# Nanobody design against DNA polymerase subunit beta

The target is DNA polymerase subunit beta from *Limnochorda pilosa*: MSDVTMAEHPLSDAILDALERYFRDRPEVSLAFLFGSTARGQARAGSDLDFAILIERDAVDGFDRSQMVWDLMHLCKREDVDLVLLNRASPLMTHRVVRDGYVLFARNTRVLAEFTIRAVQSYVDTRPLRELKHRRLHQRLAAGLRAGRGHPSPTPRTTTASFGNT

The starting nanobody, numbered sequentially rather than by an antibody scheme: EVQLQASGGGLVQAGGSLRLSCAASRSTFFSLIVGWYRQAPGKQRELVASIGRLGSADYPDSVKGRFAISRDNAENTVYLQMNSLKPEDTAVYYCNTLRVRPHGFWGQGTQVTVSS

Predicted structure:
Amino acid sequence: MSDVTMAEHPLSDAILDALERYFRDRPEVSLAFLFGSTARGQARAGSDLDFAILIERDAVDGFDRSQMVWDLMHLCKREDVDLVLLNRASPLMTHRVVRDGYVLFARNTRVLAEFTIRAVQSYVDTRPLRELKHRRLHQRLAAGLRAGRGHPSPTPRTTTASFGNT
Amino acid sequence: EVQLQASGGGLVQAGGSLRLSCAASRSTFFSLIVGWYRQAPGKQRELVASIGRLGSADYPDSVKGRFAISRDNAENTVYLQMNSLKPEDTAVYYCNTLRVRPHGFWGQGTQVTVSS
Repeated sequence: MSDVTMAEHPLSDAILDALERYFRDRPEVSLAFLFGSTARGQARAGSDLDFAILIERDAVDGFDRSQMVWDLMHLCKREDVDLVLLNRASPLMTHRVVRDGYVLFARNTRVLAEFTIRAVQSYVDTRPLRELKHRRLHQRLAAGLRAGRGHPSPTPRTTTASFGNT
Repeated sequence: EVQLQASGGGLVQAGGSLRLSCAASRSTFFSLIVGWYRQAPGKQRELVASIGRLGSADYPDSVKGRFAISRDNAENTVYLQMNSLKPEDTAVYYCNTLRVRPHGFWGQGTQVTVSS
């Protein structure tokens, strides 16, 4: 019987150490994540390494995504690297990173906590737009929206306004 | 699924100290950032310390200067040293990676009770 492990990823300890140093040395980087099938432990040979970062607001316009991808390819010794800039990502993409990702680097605990809260809230707030096709007469009161309140747009009468599906 | 397991809680007088341990039951790999969390009755779970792979630690203001997180690479264990404890530190303490899954188990926490 195999042991159940908490989480695994395909990167060696040496590469993880280099990644933490890389992000820490760039003061504009607030958070960095590894996510996607790799982070979920479902990666196969040839799967992309999916990185996501959050950077300081004033650094967004000058951010050289291609340079960072190149740096990550060299640090990880892989060419199958992808990079998401969370500052410009959709609420759905951002939610996936929070749901599935491992935190590779966080500048401080406040930034991580605030980002996580905002990401979940934004996903919940945009849920009615994603579910506009469906309406049910009783959903408004029974959907648990009142229990998990924080949804500023109750106009769509959709089924699922909970945080729980991530 | 095997979670990181917190241990070392107990009853302690205000001003006292306590050391918590965070270990995997068999095969958990501490390759990522590890955090200590706490949850008091009726409150949301909050992060109270984190430590990166290279030993870099961070704390919220409420515990900074009183709590110290450390990592023992040889034992693959993370510790939380809690000093100058206050009654408001009373909570169930958990350890986990900084990835939070909506449906994941946090495992069994360890109760810390600080009496005045």

All structures and binding outcomes described here are computer predictions, and none has been measured.

## 1. What does L98G do in CDR3?

This candidate removes the side chain of the binder's Leu98. The starting design, which is the current lead, has no reliably placed complex, so Leu98 has no known partners. Glycine is inferior by the score and is dropped. The docking stays uncertain, leaving no contacts to explain the difference.

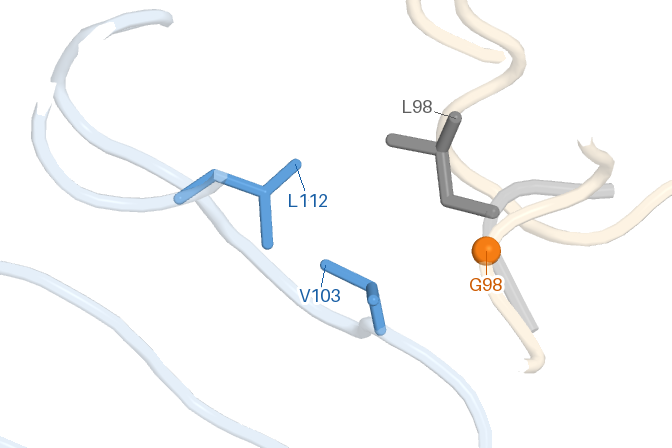
L98G near target Val103 and Leu112, with the old side chain in gray, the new one in orange and target residues in blue. Dashes in these pictures mark polar contacts in a single prediction; the discussion ignores those that don't recur across predictions.

## 2. How does G52R fare in CDR2?

A long, positive side chain replaces the binder's Gly52, whose neighbors on the target are unknown. The substitution is predicted to impair binding. No trustworthy arrangement emerges, and the starting design stays.

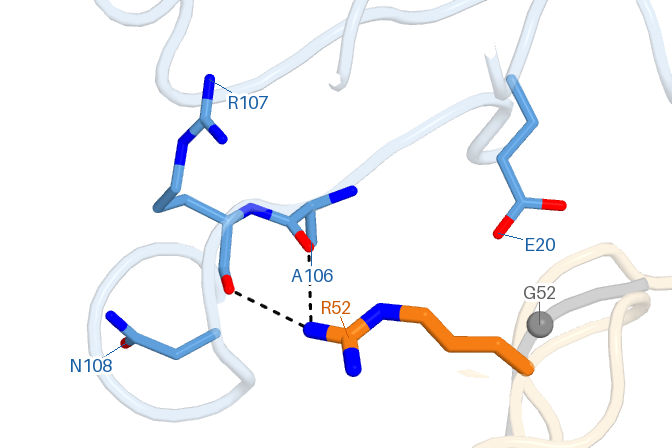
G52R with target Glu20, Ala106, Arg107 and Asn108.

## 3. What follows from R53K, L98R and R101Y together?

One positive residue replaces another in CDR2, while CDR3 gains a charge at 98 and trades one for a ring at 101. None of the old residues has assignable contacts. The modelled interaction gets weaker. With the docking unresolved, no single substitution can be blamed, and none is kept.

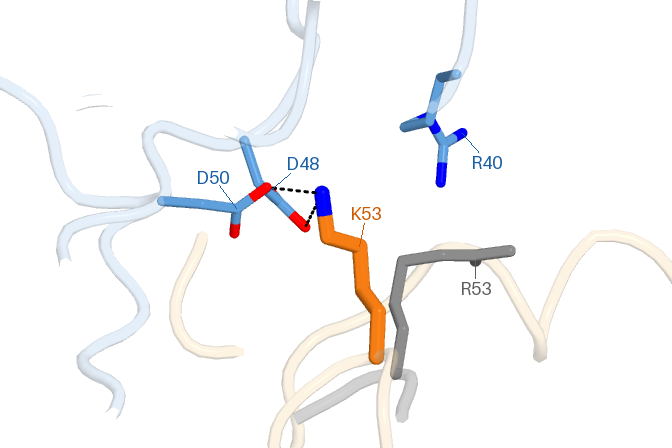
R53K with target Arg40, Asp48 and Asp50, the old binder overlaid on the new pose.

## 4. How does L98F compare?

The binder's Leu98, still without defined partners, becomes a larger, aromatic residue. This candidate is inferior to the current lead by the score. It too lacks a dependable pose, so the cause is unclear, and leucine remains.

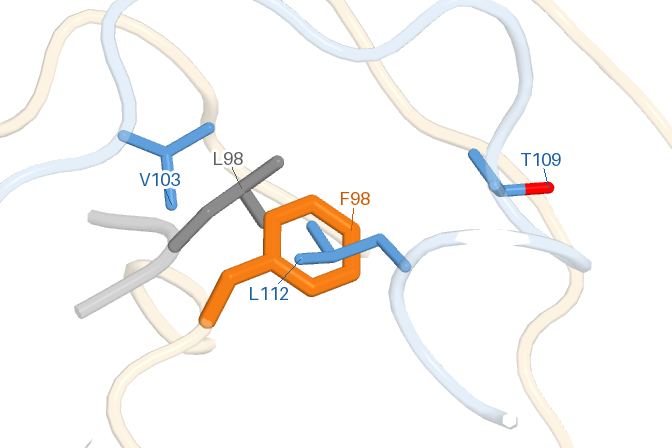
L98F beside target Val103, Thr109 and Leu112.

## 5. What happens with G52D?

The binder's Gly52, with no established contacts, now takes a negative side chain. Aspartate is predicted to diminish binding and is discarded. Since both charges do worse here, glycine's small size or backbone freedom may matter, though there is no reliable complex to confirm it.

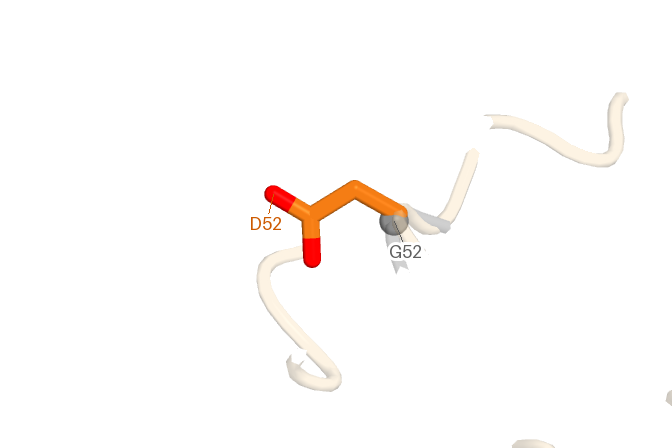
G52D, with the old binder overlaid on the new pose and no target residue close enough to draw.

## 6. What do R26K, S27T and N96Y change?

Two conservative substitutions in CDR1 accompany a new aromatic ring at the base of CDR3. What the original residues touch is unknown. The modelled interaction weakens, and all three are set aside. The binder still finds no definite site, so contacts offer no explanation.

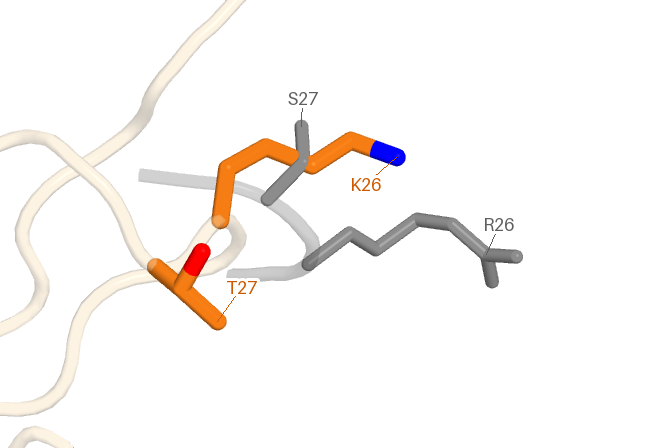
S27T and R26K, with the old binder overlaid on the new pose and no target residue within drawing range.

## 7. What does L32F do in CDR1?

A flat aromatic ring replaces the binder's Leu32, which has no assigned partners. The substitution is predicted to improve binding, and the candidate becomes the current lead.

The complex now has a credible pose, with Phe32 lying against target His9 and the strand residues Tyr102 and Leu104. The ring probably covers this partly aromatic, partly aliphatic patch more fully than leucine can, giving the nanobody an anchor.

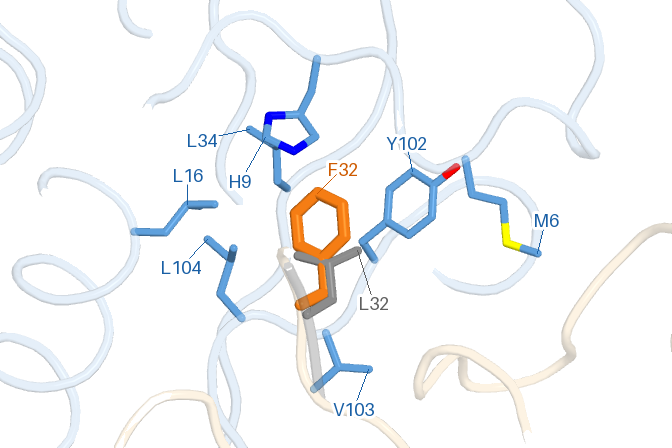
L32F among target Met6, His9, Leu16, Leu34, Tyr102, Val103 and Leu104.

## 8. What is the effect of S31R?

Next to Phe32 in CDR1, the binder's Ser31 rests against target His9 and hydrogen-bonds to it. Arginine is predicted to diminish binding sharply and is not kept. The pose becomes unreliable, perhaps because a long, charged side chain is hard to accommodate beside the anchoring ring.

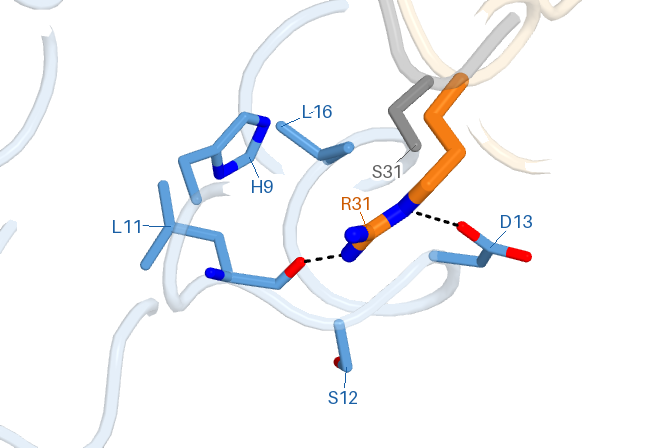
S31R with target His9, Leu11, Ser12, Asp13 and Leu16.

## 9. How do Y59Q, L98Y and V100F fare together?

The binder's Tyr59 in CDR2 only grazes target Thr109. In CDR3, Leu98 sits against target Val103 and Leu112, and Val100 against target Phe33, Val98 and Thr116. The candidate is far inferior by the score, so the current lead stands.

The defined docking is lost. Two bulky rings may overfill a nonpolar surface suited to smaller side chains, although the three substitutions cannot be judged separately.

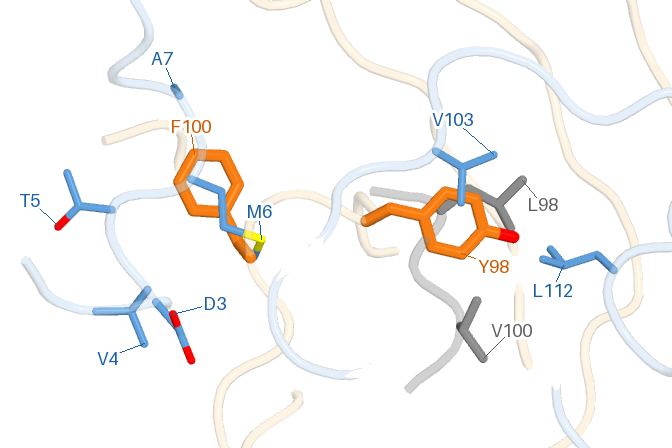
L98Y and V100F overlaid on the earlier pose, near target residues including Met6, Val103 and Leu112.

## 10. What comes of V100P?

Proline replaces the CDR3 valine that contacts target Phe33, Val98 and Thr116. The modelled interaction gets much stronger, and this candidate takes over as the current lead.

Pro100 keeps those partners and adds target Val103 and Leu112. Nearby, binder Thr97 now meets target Tyr102, and binder Arg101 meets target Thr116. Proline is compact and nonpolar, and its ring restricts the backbone, so it plausibly holds CDR3 in a shape that fits between the target's strands and helices.

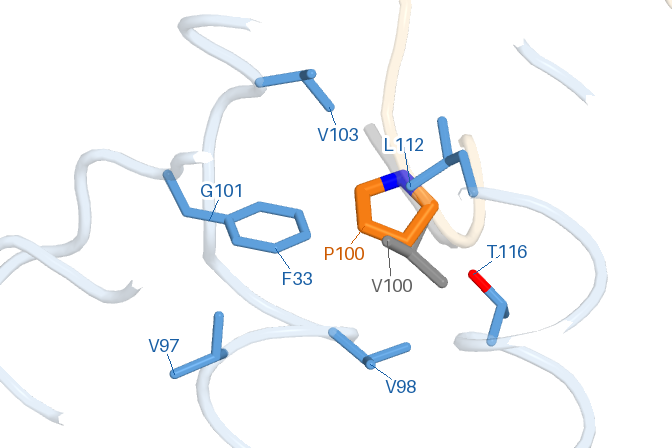
V100P with target Phe33, Val98, Val103, Leu112 and Thr116 among the surrounding residues.

## 11. What do I33E, S56V and R99K do as a set?

The binder's Ile33 in CDR1 lies on target Val103 and Phe105. Its Ser56 in CDR2 brushes target Glu20 and Arg24, and its Arg99 in CDR3 leans on target Tyr102. The set is predicted to impair binding severely and is dropped.

No reliable pose survives. Placing a negative charge against nonpolar strand residues is a likely cost, but the other two substitutions may contribute.

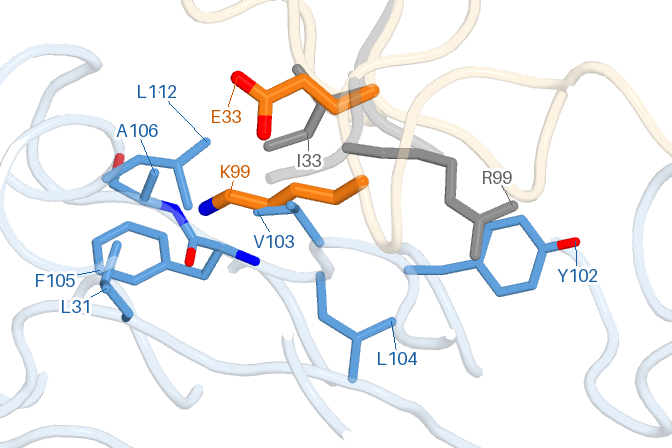
R99K and I33E overlaid on the earlier pose, with target Tyr102, Val103, Leu104, Phe105 and Ala106.

## 12. How does S31R behave alongside Pro100?

The substitution from candidate 8 is now made in the proline-bearing lead, where binder Ser31 still touches and hydrogen-bonds to target His9. The result is far inferior by the score, and serine stays. The docking again turns uncertain, suggesting that the better-fitting CDR3 cannot offset this disturbance in CDR1.

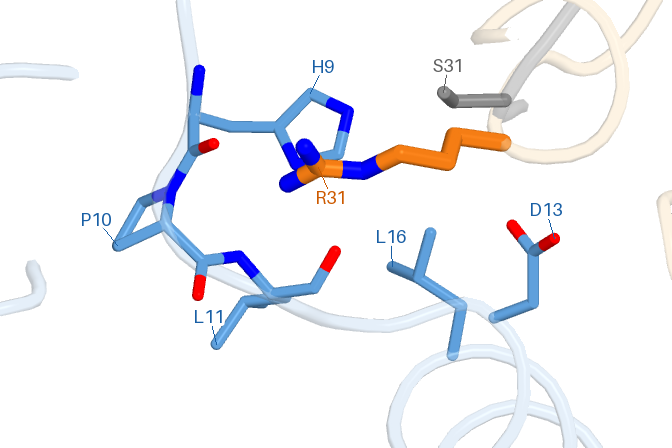
S31R overlaid on the earlier pose, near target His9, Pro10, Leu11, Asp13 and Leu16.

## 13. What does I33T do on its own?

Threonine keeps the branched shape of the binder's Ile33, which contacts target Val103 and Phe105, but is shorter and carries a hydroxyl. The modelled interaction becomes much weaker, and isoleucine is retained.

The complex can no longer be placed with confidence. This single substitution suggests that position 33 needs enough nonpolar bulk to cover the target strand, which also fits the result with glutamate.

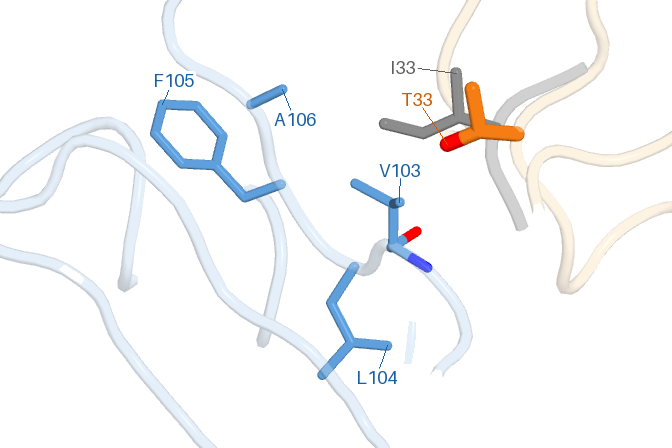
I33T overlaid on the earlier pose, beside target Val103, Leu104, Phe105 and Ala106.

## 14. What follows from S31L, I33M and S56Y?

In CDR1, Ser31 hydrogen-bonds to target His9 and Ile33 contacts target Val103 and Phe105. In CDR2, Ser56 lies just within reach of target Glu20 and Arg24. Together the substitutions are predicted to boost binding, and all three enter the current lead.

Leu31 gives up His9 for a nonpolar contact with Leu16 on a target helix. Met33 stretches along target Val103, Leu104, Phe105 and Ala106, and its backbone hydrogen-bonds to that of Val103. Tyr56 rests against target Arg24. Broader packing and a flexible methionine that lets the backbones meet could explain the gain, but the credit belongs to the group.

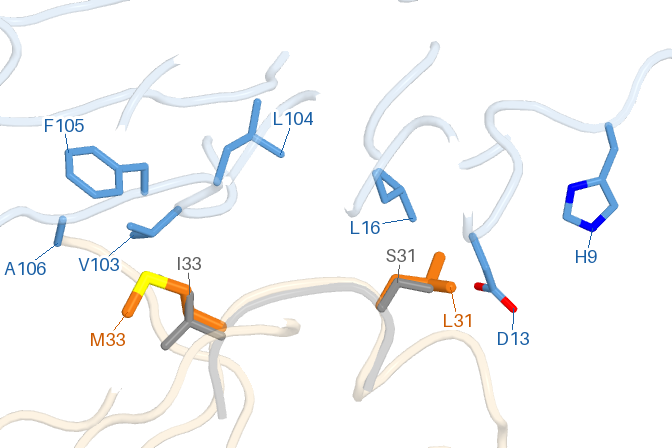
I33M and S31L with target His9, Asp13, Leu16 and the stretch from Val103 to Ala106.

## 15. What is the effect of L31R?

Arginine replaces the CDR1 leucine that touches target Leu16. This is predicted to diminish binding, so Leu31 stays.

The pose holds this time. Arg31 contacts target His9 and Leu16, hydrogen-bonds to the backbone of Leu11 and forms a salt bridge with Asp13. These added contacts do not explain the decline. Immobilizing a long, charged side chain and stripping away its water may cost more than they return, consistent with arginine's earlier results here.

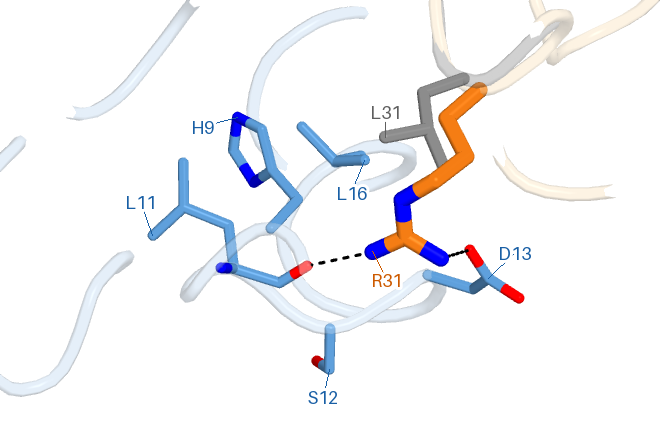
L31R among target His9, Leu11, Ser12, Asp13 and Leu16.

## 16. How do L54Y, L98F and P100V fare together?

The binder's Leu54 in CDR2 lies along target Asp17, Glu20 and Arg21, with its backbone hydrogen-bonded to Glu20. In CDR3, Leu98 touches target Val103 and Leu112, and Pro100 touches target Phe33, Val98 and Leu112. The candidate is far inferior by the score and is not kept.

The docking becomes unreliable. Reversing the earlier proline substitution probably hurts, and the two rings may crowd their sites, but the individual effects are not separable.

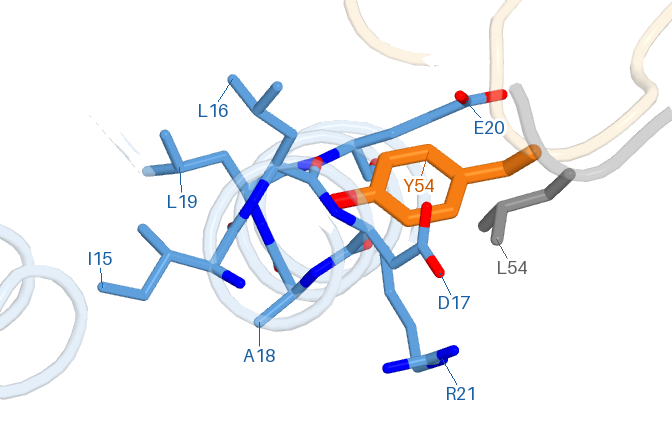
L54Y overlaid on the earlier pose, beside target residues including Leu16, Asp17, Glu20 and Arg21.

## Which design comes out best?

Candidate 14 does, carrying S31L, L32F, I33M, S56Y and V100P. It is far superior to the start by the score, and its interface is confidently predicted.

Its sequence is: EVQLQASGGGLVQAGGSLRLSCAASRSTFFLFMVGWYRQAPGKQRELVASIGRLGYADYPDSVKGRFAISRDNAENTVYLQMNSLKPEDTAVYYCNTLRPRPHGFWGQGTQVTVSS

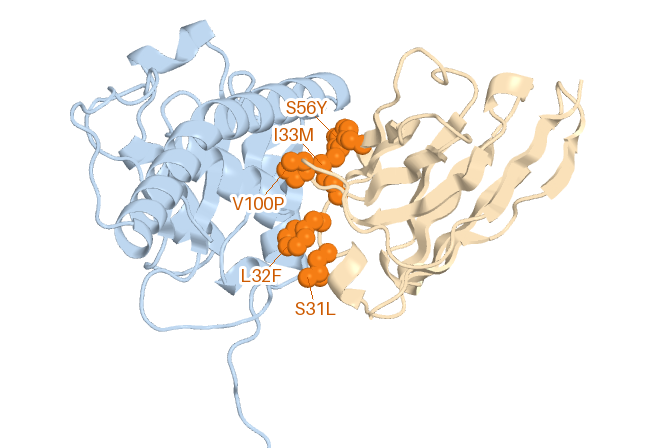
The final complex, with the target in pale blue, the binder in pale orange and side chains that differ from the start as orange spheres.

## What does this target want from a binder?

The predictions favor nonpolar coverage of the target strand from Tyr102 to Ala106 and the surfaces beside it. In CDR1, that means an aromatic residue at 32 against target Leu16, Leu34, Tyr102 and Leu104, and a sizeable nonpolar residue at 33. Met33 and Leu31 are favored as a group with Tyr56. In CDR3, the preference is for leucine at 98 and a compact, rigid proline at 100, flanked by Arg99 on target Tyr102 and Arg101 on target Val98, Thr116 and Val120.

Polar contacts complete the modelled interface, though their contributions are not isolated. Binder Arg53 forms salt bridges with target Asp13 and Asp17, Leu54 and Tyr56 follow the same helix, and Asp58 hydrogen-bonds to target Thr109.

The predictions disfavor arginine at binder position 31, even when it makes a salt bridge, and small polar or charged residues at 33. More tentatively, they argue against charges at 52 and bulky rings at 98 or 100.